Side-chain variation in a minibinder against a CBS domain-containing protein

The starting design, an 82-residue minibinder, lay with its third helix across a largely helical surface of its target, a CBS domain-containing protein, while its second helix added contacts alongside. All structures were predicted, and every judgement of binding was computed from them rather than measured.

Target sequence: MKVSDAMTSQVSVARPTDSIRKVAETMAKVDSGVVPVVDDGKVVGLVTDRDIVLRVVAEGRSFDSAVSEVMSDGEVLSVKEDDVLADATAKMANNQVRRLVVLNDAGNLTGILSLGDVAKDYGAKQVGKTLEEISQEPGEAAH

Starting binder sequence: LSEEERRLAVEEARRLARMLVEAERMIARGIEGGEALAEEARRRIRELAAELRRRAEEEGEAEEVMSLLFRAIIREEVRLMD

Modelled complex:
């Protein structure tokens, strides 16, 4: 089973200069928790519902500000359409991420693979193990 | 969290988002007290998020519950922008 068999292929994207308002409207319209940020055909970041609430709403930033000011700074992890789904799931666990962007051979965004997508094809037990590994990493035990 | 607890958390999140939008409108109009109200709404949003994360982590549901909360806040803000 390949990544392309399970991924979400209809992905709304933003440019780094798009307003946070535009991104928030996209999230509400398509009921998505993540919007990839694409510059010159390449994914340069992700903006999440958490980013908007914690970095914009809770901090009183303007929704007219550029999305690049609040998007996640970390490396955006990716896989290819033809990659084995099980290997992509292991990559999420090993890197403690819940989502991977999916690229074609040219490096262009073609989709997003999420743990929810994997659960539809692999079953809840395998996804449950992955979630436990993500949740048990350092920092979460500070409770 | 039970379905009822999730529903109540979402409704509280919507109330706080409305409070914040009202405060921001007061600030834009120069009405006294708007900044203090905005700060209170933002503080309560951070507290609600922290509380629900703690409870959801005890049950292994933290990511799902936090996403429901955040999207409810975003949806209400977008609704009131129109």
């Amino acid at each position: 089973m390949k990544v392309s068999d399970a991924m979400t292929s209809q992905v709304s994207v933003a440019r780094p200069t798009d307003s946070i308002r535009k991104v928030a409207e996209t999230m509400a319209k398509v009921d998505s928790g993540v919007v990839p940020v694409v510059d010159d055909g390449k994914v340069v970041g992700l903006v999440t519902d958490r980013d908007i609430v914690l970095r914009v709403v809770a901090e009183g930033r303007s929704f007219d500000s550029a999305v690049s000011e609040v998007m996640s700074d970390g490396e955006v992890l990716s896989v290819k359409e033809d990659d084995v789904l099980a290997d992509a799931t292991a990559k999420m666990a090993n890197n403690q991420v819940r989502r991977l962007v999916v690229l074609n051979d040219a490096g262009n965004l073609t989709g997003i693979l999420s743990l929810g997508d994997v659960a539809k094809d692999y079953g809840a037990k395998q996804v449950g193990k992955t979630l436990e590994e993500i949740s048990q990493e350092p920092g979460e035990a500070a409770h | 969290l039970s379905e009822e607890e999730r529903r109540l958390a979402v409704e509280e999140a919507r109330r706080l988002a409305r409070m914040l939008v009202e405060a921001e409108r007061m600030i834009a109009r120069g009405i006294e007290g708007g900044e203090a109200l905005a700060e209170e709404a933002r503080r309560r949003i951070r507290e609600l998020a922290a509380e629900l994360r703690r409870r959801a982590e005890e049950e292994g549901e933290a990511e799902e519950v936090m996403s429901l909360l955040f999207r409810a806040i975003i949806r209400e803000e977008v609704r009131l922008m129109d």

The first round changed binder glutamate 57, a second-helix residue without a lasting target contact, to threonine. When this mutation was introduced, the predicted complex was about as tight as before. Thr57 likewise found no steady partner, which probably explained the indifference, and the starting design remained the running best.

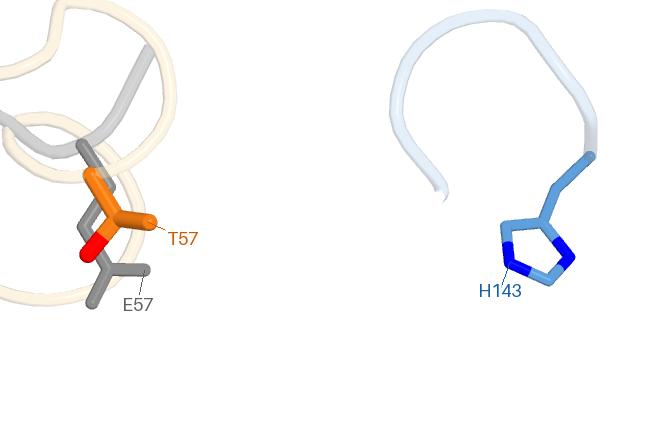
Glutamate 57 to threonine, with the old side chain gray, the new one orange and target His143 blue. The close-ups each come from a single predicted structure, whose polar contacts are dashed; a bond that most other predictions lack is treated as absent in the text.

The second round combined glutamate 57 to arginine, arginine 71 to leucine and arginine 75 to alanine. On the third helix, Arg71 and Arg75 had formed salt bridges with target Asp31, and Arg71 had also hydrogen-bonded to its backbone and rested against target Asp49. The variant's predicted affinity probably sank below that of the running best. It could not be placed reliably on the target, perhaps because Asp31 had lost its positive partners.

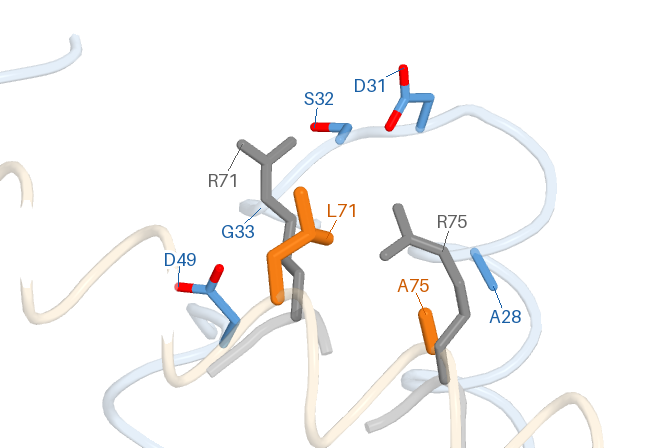
Arginine 71 to leucine and arginine 75 to alanine, with target Asp31 and Asp49.

Next, isoleucine 73 to leucine accompanied arginine 75 to leucine, altering residues that had met target Val53 and Asp31, respectively. Carrying both, the binder formed a weaker modelled interaction than the running best. No dependable arrangement emerged, so the lost charge could not be distinguished from the altered branching as a cause.

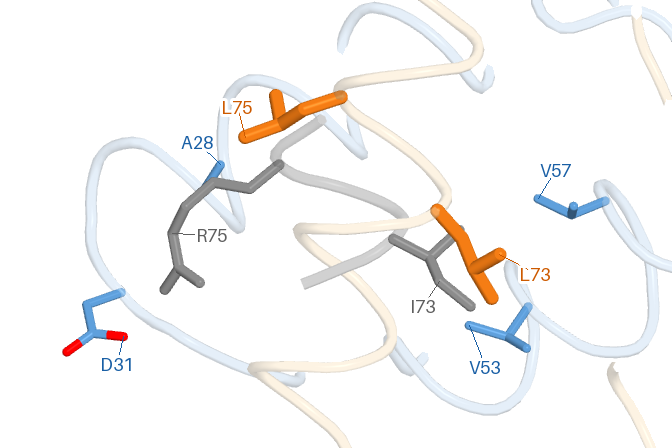
Isoleucine 73 and arginine 75 each to leucine, with target Asp31 and Val53.

The fourth round changed methionine 81 to leucine near the end of the third helix, where it had lain against target Arg21 and Phe63. Our calculations indicated that this disfavored complex formation. The binder's placement became uncertain, suggesting that branched leucine could not reproduce the reach and flexibility of methionine.

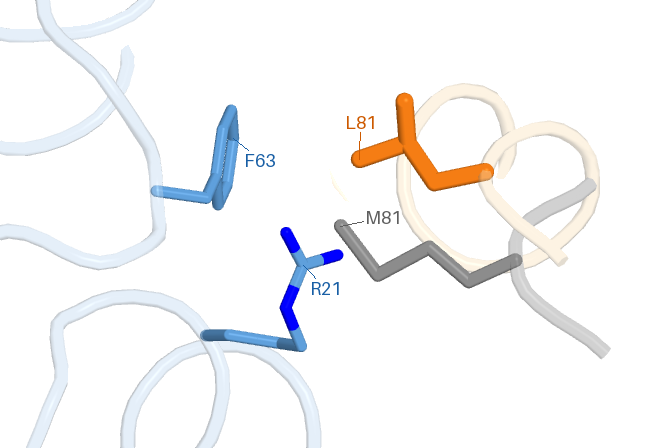
Methionine 81 to leucine, with target Arg21 and Phe63.

Arginine 54 to asparagine, arginine 71 to lysine and glutamate 77 to phenylalanine came next. Arg54 had lacked a steady partner, Arg71 had engaged target Asp31 and Asp49, and Glu77 had grazed target Val57. In our computational screen, the combination was predicted to leave binding essentially unchanged. Lys71 kept only the Asp31 salt bridge, Phe77 met target Phe63, and binder Ser67 and Ile74 lost touch with Asp49. Gains and losses may have cancelled, and the mutations were set aside.

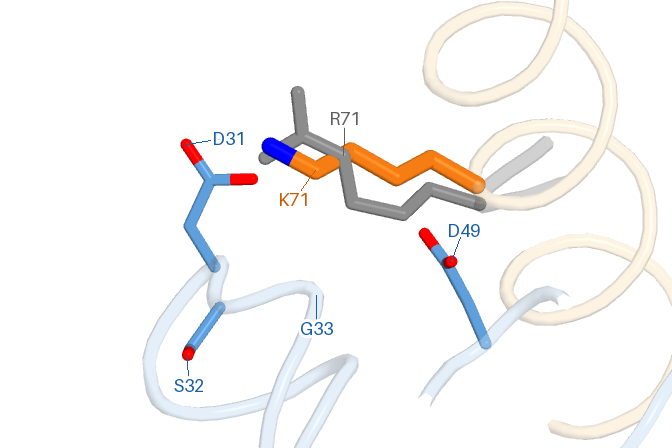
Arginine 71 to lysine, with target Asp31, Ser32, Gly33 and Asp49.

The sixth round paired arginine 71 to asparagine, again opposite target Asp31, with valine 78 to tyrosine. Val78 had nestled against target Ala24, Glu25 and Ala28. When both were introduced, the predicted complex was weaker. Its geometry was unresolved, but asparagine could supply no salt bridge, and tyrosine may have been too bulky to sit so near the target helix.

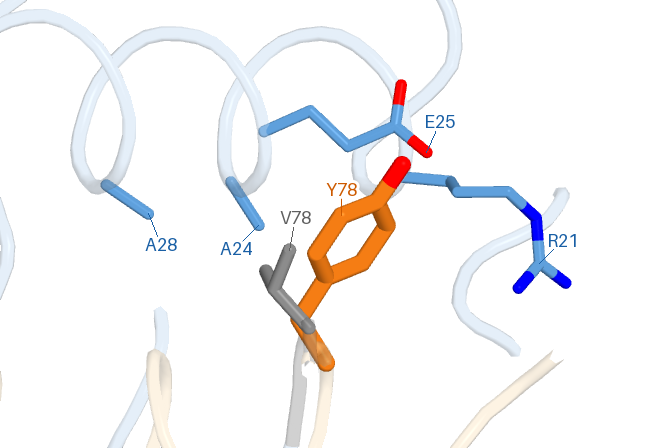
Valine 78 to tyrosine, overlaid on the earlier design's pose, with target Ala24, Glu25 and Ala28.

The seventh round introduced arginine 53 to glutamate, glutamate 61 to tryptophan and aspartate 82 to glutamine. Arg53 and Asp82 had faced like charges, target Arg50 and Glu25 respectively, while Glu61 had no consistent contact. This variant's computed affinity probably rose above that of the running best. Glu53 formed a salt bridge with Arg50, Trp61 brushed target Leu131 and Gln82 skimmed Glu25, although binder Phe70 left target Leu54. Relief of charge repulsion was a plausible explanation, and all three mutations were carried forward.

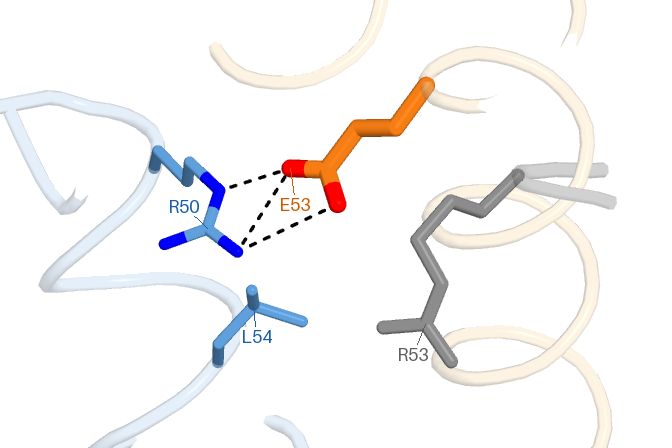
Arginine 53 to glutamate, with target Arg50 and Leu54.

Arginine 75 to lysine and glutamate 77 to isoleucine followed. In this background, Arg75 had contacted target Ala28 and Asp31, and Glu77 had lain against target Val57 and Phe63. Carrying the pair, the binder formed a stronger predicted interaction than the running best. Lys75 kept the salt bridge and also packed against Asp31, Ile77 met Val57, and binder Arg71 reached target Gly33. Removing a charge from a hydrophobic patch may have helped, and both mutations were kept.

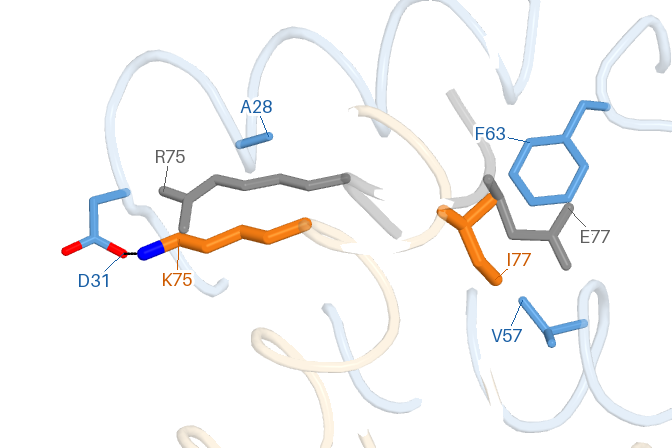
Arginine 75 to lysine and glutamate 77 to isoleucine, with target Ala28, Asp31, Val57 and Phe63.

The ninth round combined arginine 42 to proline with lysine 75 to arginine. Arg42, on the second helix, had touched target Ala58 and Gly60, while Lys75 had met target Ala28 and Asp31. Our calculations indicated that the pair disfavored complex formation. Pro42 retained only Ala58 and Arg75 only the salt bridge, although binder Ile77 gained target Phe63. Proline, lacking a backbone amide hydrogen, may also have unsettled the helix.

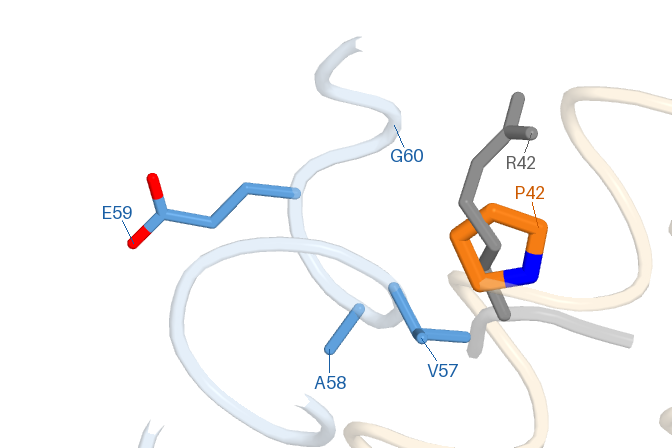
Arginine 42 to proline, with target Val57, Ala58, Glu59 and Gly60.

Alanine 49 to leucine enlarged a second-helix residue that had only grazed target Leu54. In our screen, it was predicted to strengthen binding, and it joined the running best. Leu49 lightly touched target Val53 and Leu54. It may have filled space beside this hydrophobic patch, though such faint contacts did not fully explain the gain.

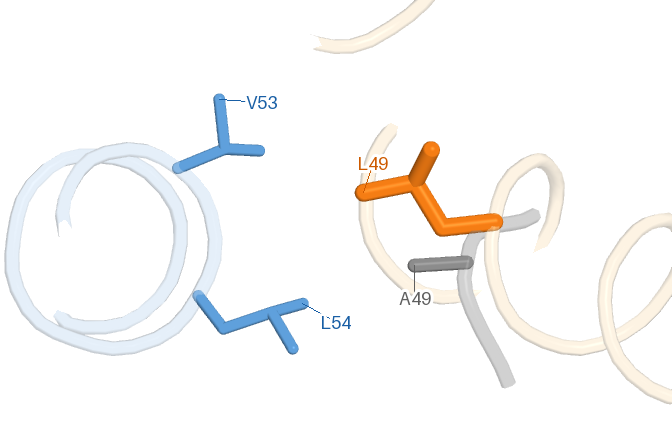
Alanine 49 to leucine, with target Val53 and Leu54.

Lysine 75 to arginine was then tested alone, opposite target Ala28 and Asp31. When it was introduced, the modelled complex was about equally tight, and lysine stayed. Arginine preserved both the packing and the salt bridge, suggesting that either positive side chain served and that proline had been the likelier liability in the ninth round.

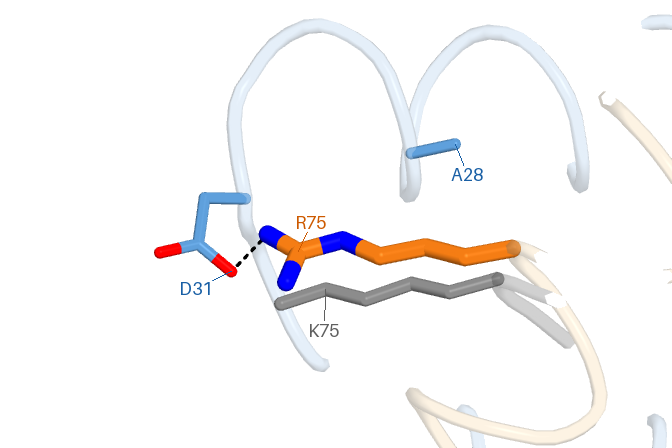
Lysine 75 to arginine, with target Ala28 and Asp31.

The twelfth round joined tryptophan 61 to glutamate with arginine 71 to methionine. Trp61 had by then no steady contact, whereas Arg71 had formed salt bridges with target Asp31 and Asp49. The variant's predicted affinity probably exceeded that of the running best, and both mutations were retained. Glu61 found no lasting partner, but Met71 settled against target Met27, Asp31, Ser32 and Asp49, and binder Phe70 regained target Leu54. Broader packing may have outweighed the lost salt bridges, although the mutations were not tested separately.

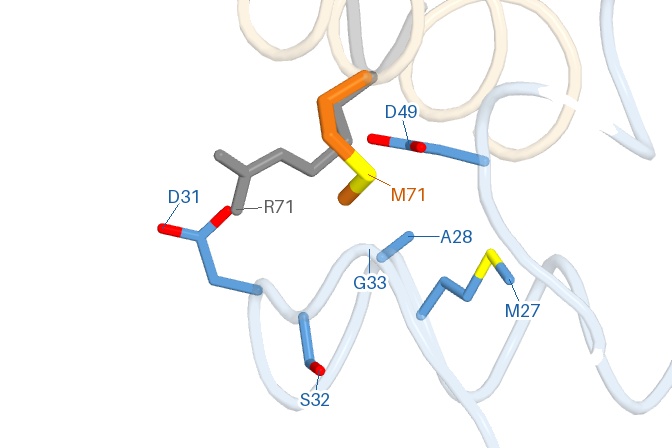
Arginine 71 to methionine, with target Met27, Asp31, Ser32 and Asp49.

Serine 67 to tyrosine replaced a third-helix residue that had hydrogen-bonded to target Asp49. Carrying it, the binder formed a computed interaction roughly matching that of the running best. Tyr67 bonded instead to the side chain and backbone of target Asp31, apparently an even exchange, and serine was kept.

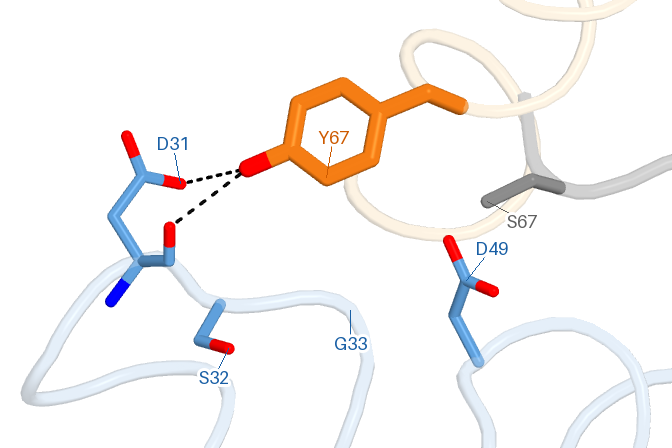
Serine 67 to tyrosine, with target Asp31 and Asp49.

Leucine 20 to arginine was next paired with glutamate 53 to leucine. Leu20, on the first helix, had brushed target Val57, and Glu53 had paired with target Arg50. Our calculations indicated that these mutations disfavored complex formation. Arg20 hydrogen-bonded to the backbone of target Val57 and Arg61, but Leu53 held no contact and binder Phe70 lost target Leu54. The missing salt bridge may have cost more than the new bonds returned.

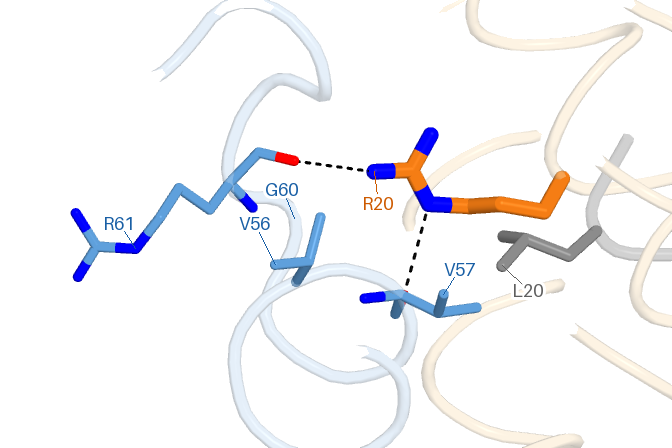
Leucine 20 to arginine, with target Val56, Val57, Gly60 and Arg61.

Methionine 71 to valine shortened the side chain that had spanned target Met27, Asp31, Ser32 and Asp49. In our screen, this was predicted to weaken binding. Val71 scarcely reached Asp49, and binder Ser67 lost its hydrogen bond there. Hydrophobicity without length appeared insufficient at this position.

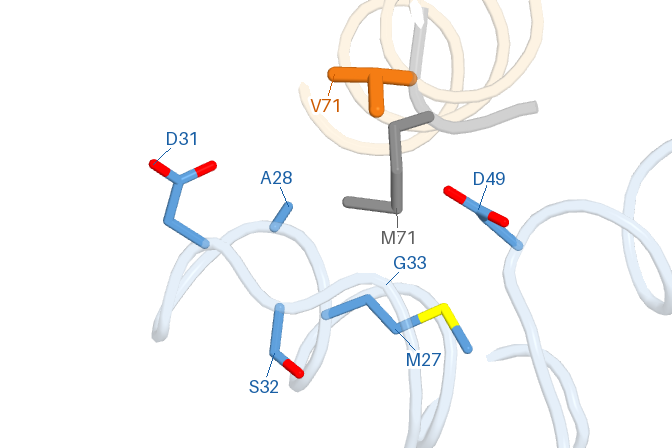
Methionine 71 to valine, with target Met27, Asp31, Ser32 and Asp49.

The sixteenth round combined phenylalanine 70 to alanine with methionine 71 to arginine. Phe70 had covered target Asp49, Arg50, Val53 and Leu54, and Met71 the adjoining patch around target Met27. When both were introduced, the predicted complex was weaker. Ala70 kept only Asp49 and Val53, while Arg71 recovered its salt bridges but missed Met27. Reduced packing at either position could have been responsible.

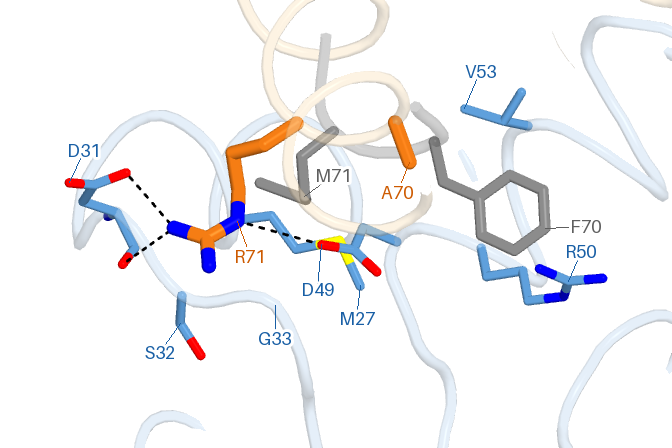
Phenylalanine 70 to alanine and methionine 71 to arginine, with target Met27, Asp31, Asp49, Arg50 and Val53.

Phenylalanine 70 to valine, on that same surface, was then coupled with lysine 75 to glutamine, which replaced the charged partner of target Asp31. The variant's computed affinity probably fell far below that of the running best. Val70 missed target Leu54, and Gln75 offered Asp31 a hydrogen bond in place of the salt bridge. Binder Ser67 also lost target Asp49, and binder Met71 lost target Met27 and Asp31, suggesting that the disturbance had spread along the helix.

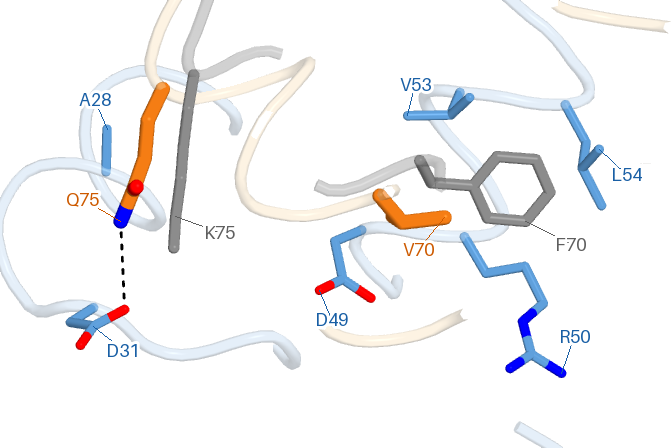
Phenylalanine 70 to valine and lysine 75 to glutamine, with target Asp31, Asp49, Arg50, Val53 and Leu54.

Phenylalanine 70 to glutamine, made alone, removed the ring lying over target Asp49, Arg50, Val53 and Leu54. Carrying it, the binder formed a predicted interaction about equal to that of the running best, so phenylalanine stayed. Gln70 retained all but Leu54 and added a hydrogen bond to Asp49, which may have compensated for the ring.

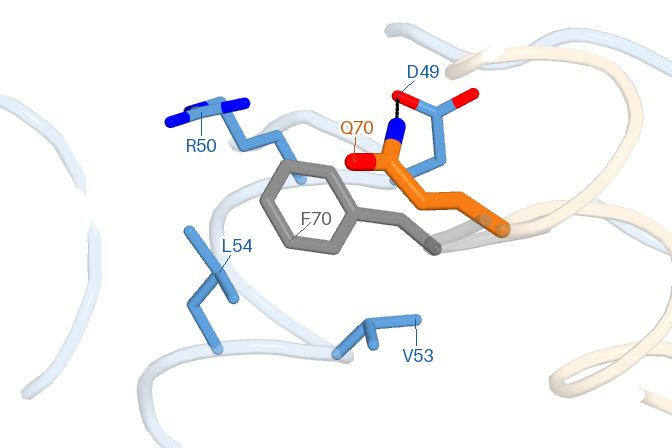
Phenylalanine 70 to glutamine, with target Asp49, Arg50, Val53 and Leu54.

The best design overall was that of the twelfth round, which was predicted to bind far better than the start, through a confidently modelled interface. It differed from the start in carrying Leu49, Glu53, Met71, Lys75, Ile77 and Gln82.

Final binder sequence: LSEEERRLAVEEARRLARMLVEAERMIARGIEGGEALAEEARRRIRELLAELERRAEEEGEAEEVMSLLFMAIIKEIVRLMQ

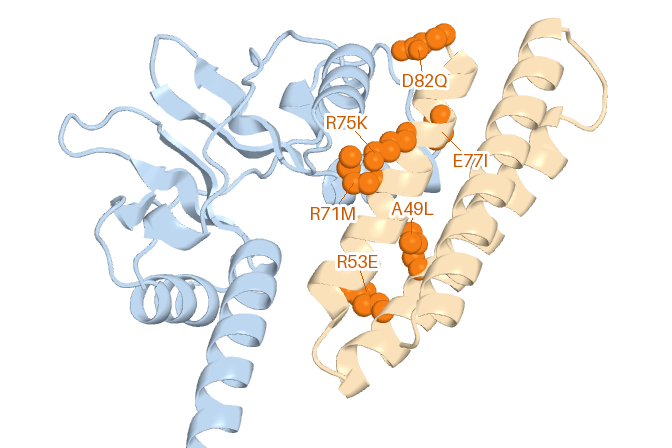
The whole final complex, with the target pale blue, the binder pale orange and side chains differing from the start as orange spheres.

Overall, the predictions favored a binder whose third helix presented a mostly hydrophobic face. Ile73 and Ile74 met target Val53, Ile77 met target Val57 and Phe63, and compact Val78 fitted against target Ala24 and Ala28. Long, flexible methionine was preferred to valine at binder position 71 and to leucine at 81, while position 70 accepted phenylalanine or glutamine. On the second helix, leucine was preferred to alanine at 49.

Around this face, the predictions favored complementary polar groups: binder Glu53 opposite target Arg50, lysine or arginine at 75 opposite target Asp31, and hydrogen-bonding serine or tyrosine at 67. Binder Arg46 and Glu63 held the backbone of target Ala58 and the charge of target Arg98, respectively, but were never varied. On the weaker evidence of combined mutations, the features to avoid were like charges facing target Arg50 or Glu25, proline at binder position 42, a small residue at 70, an uncharged one at 75 and a bulky one at 78.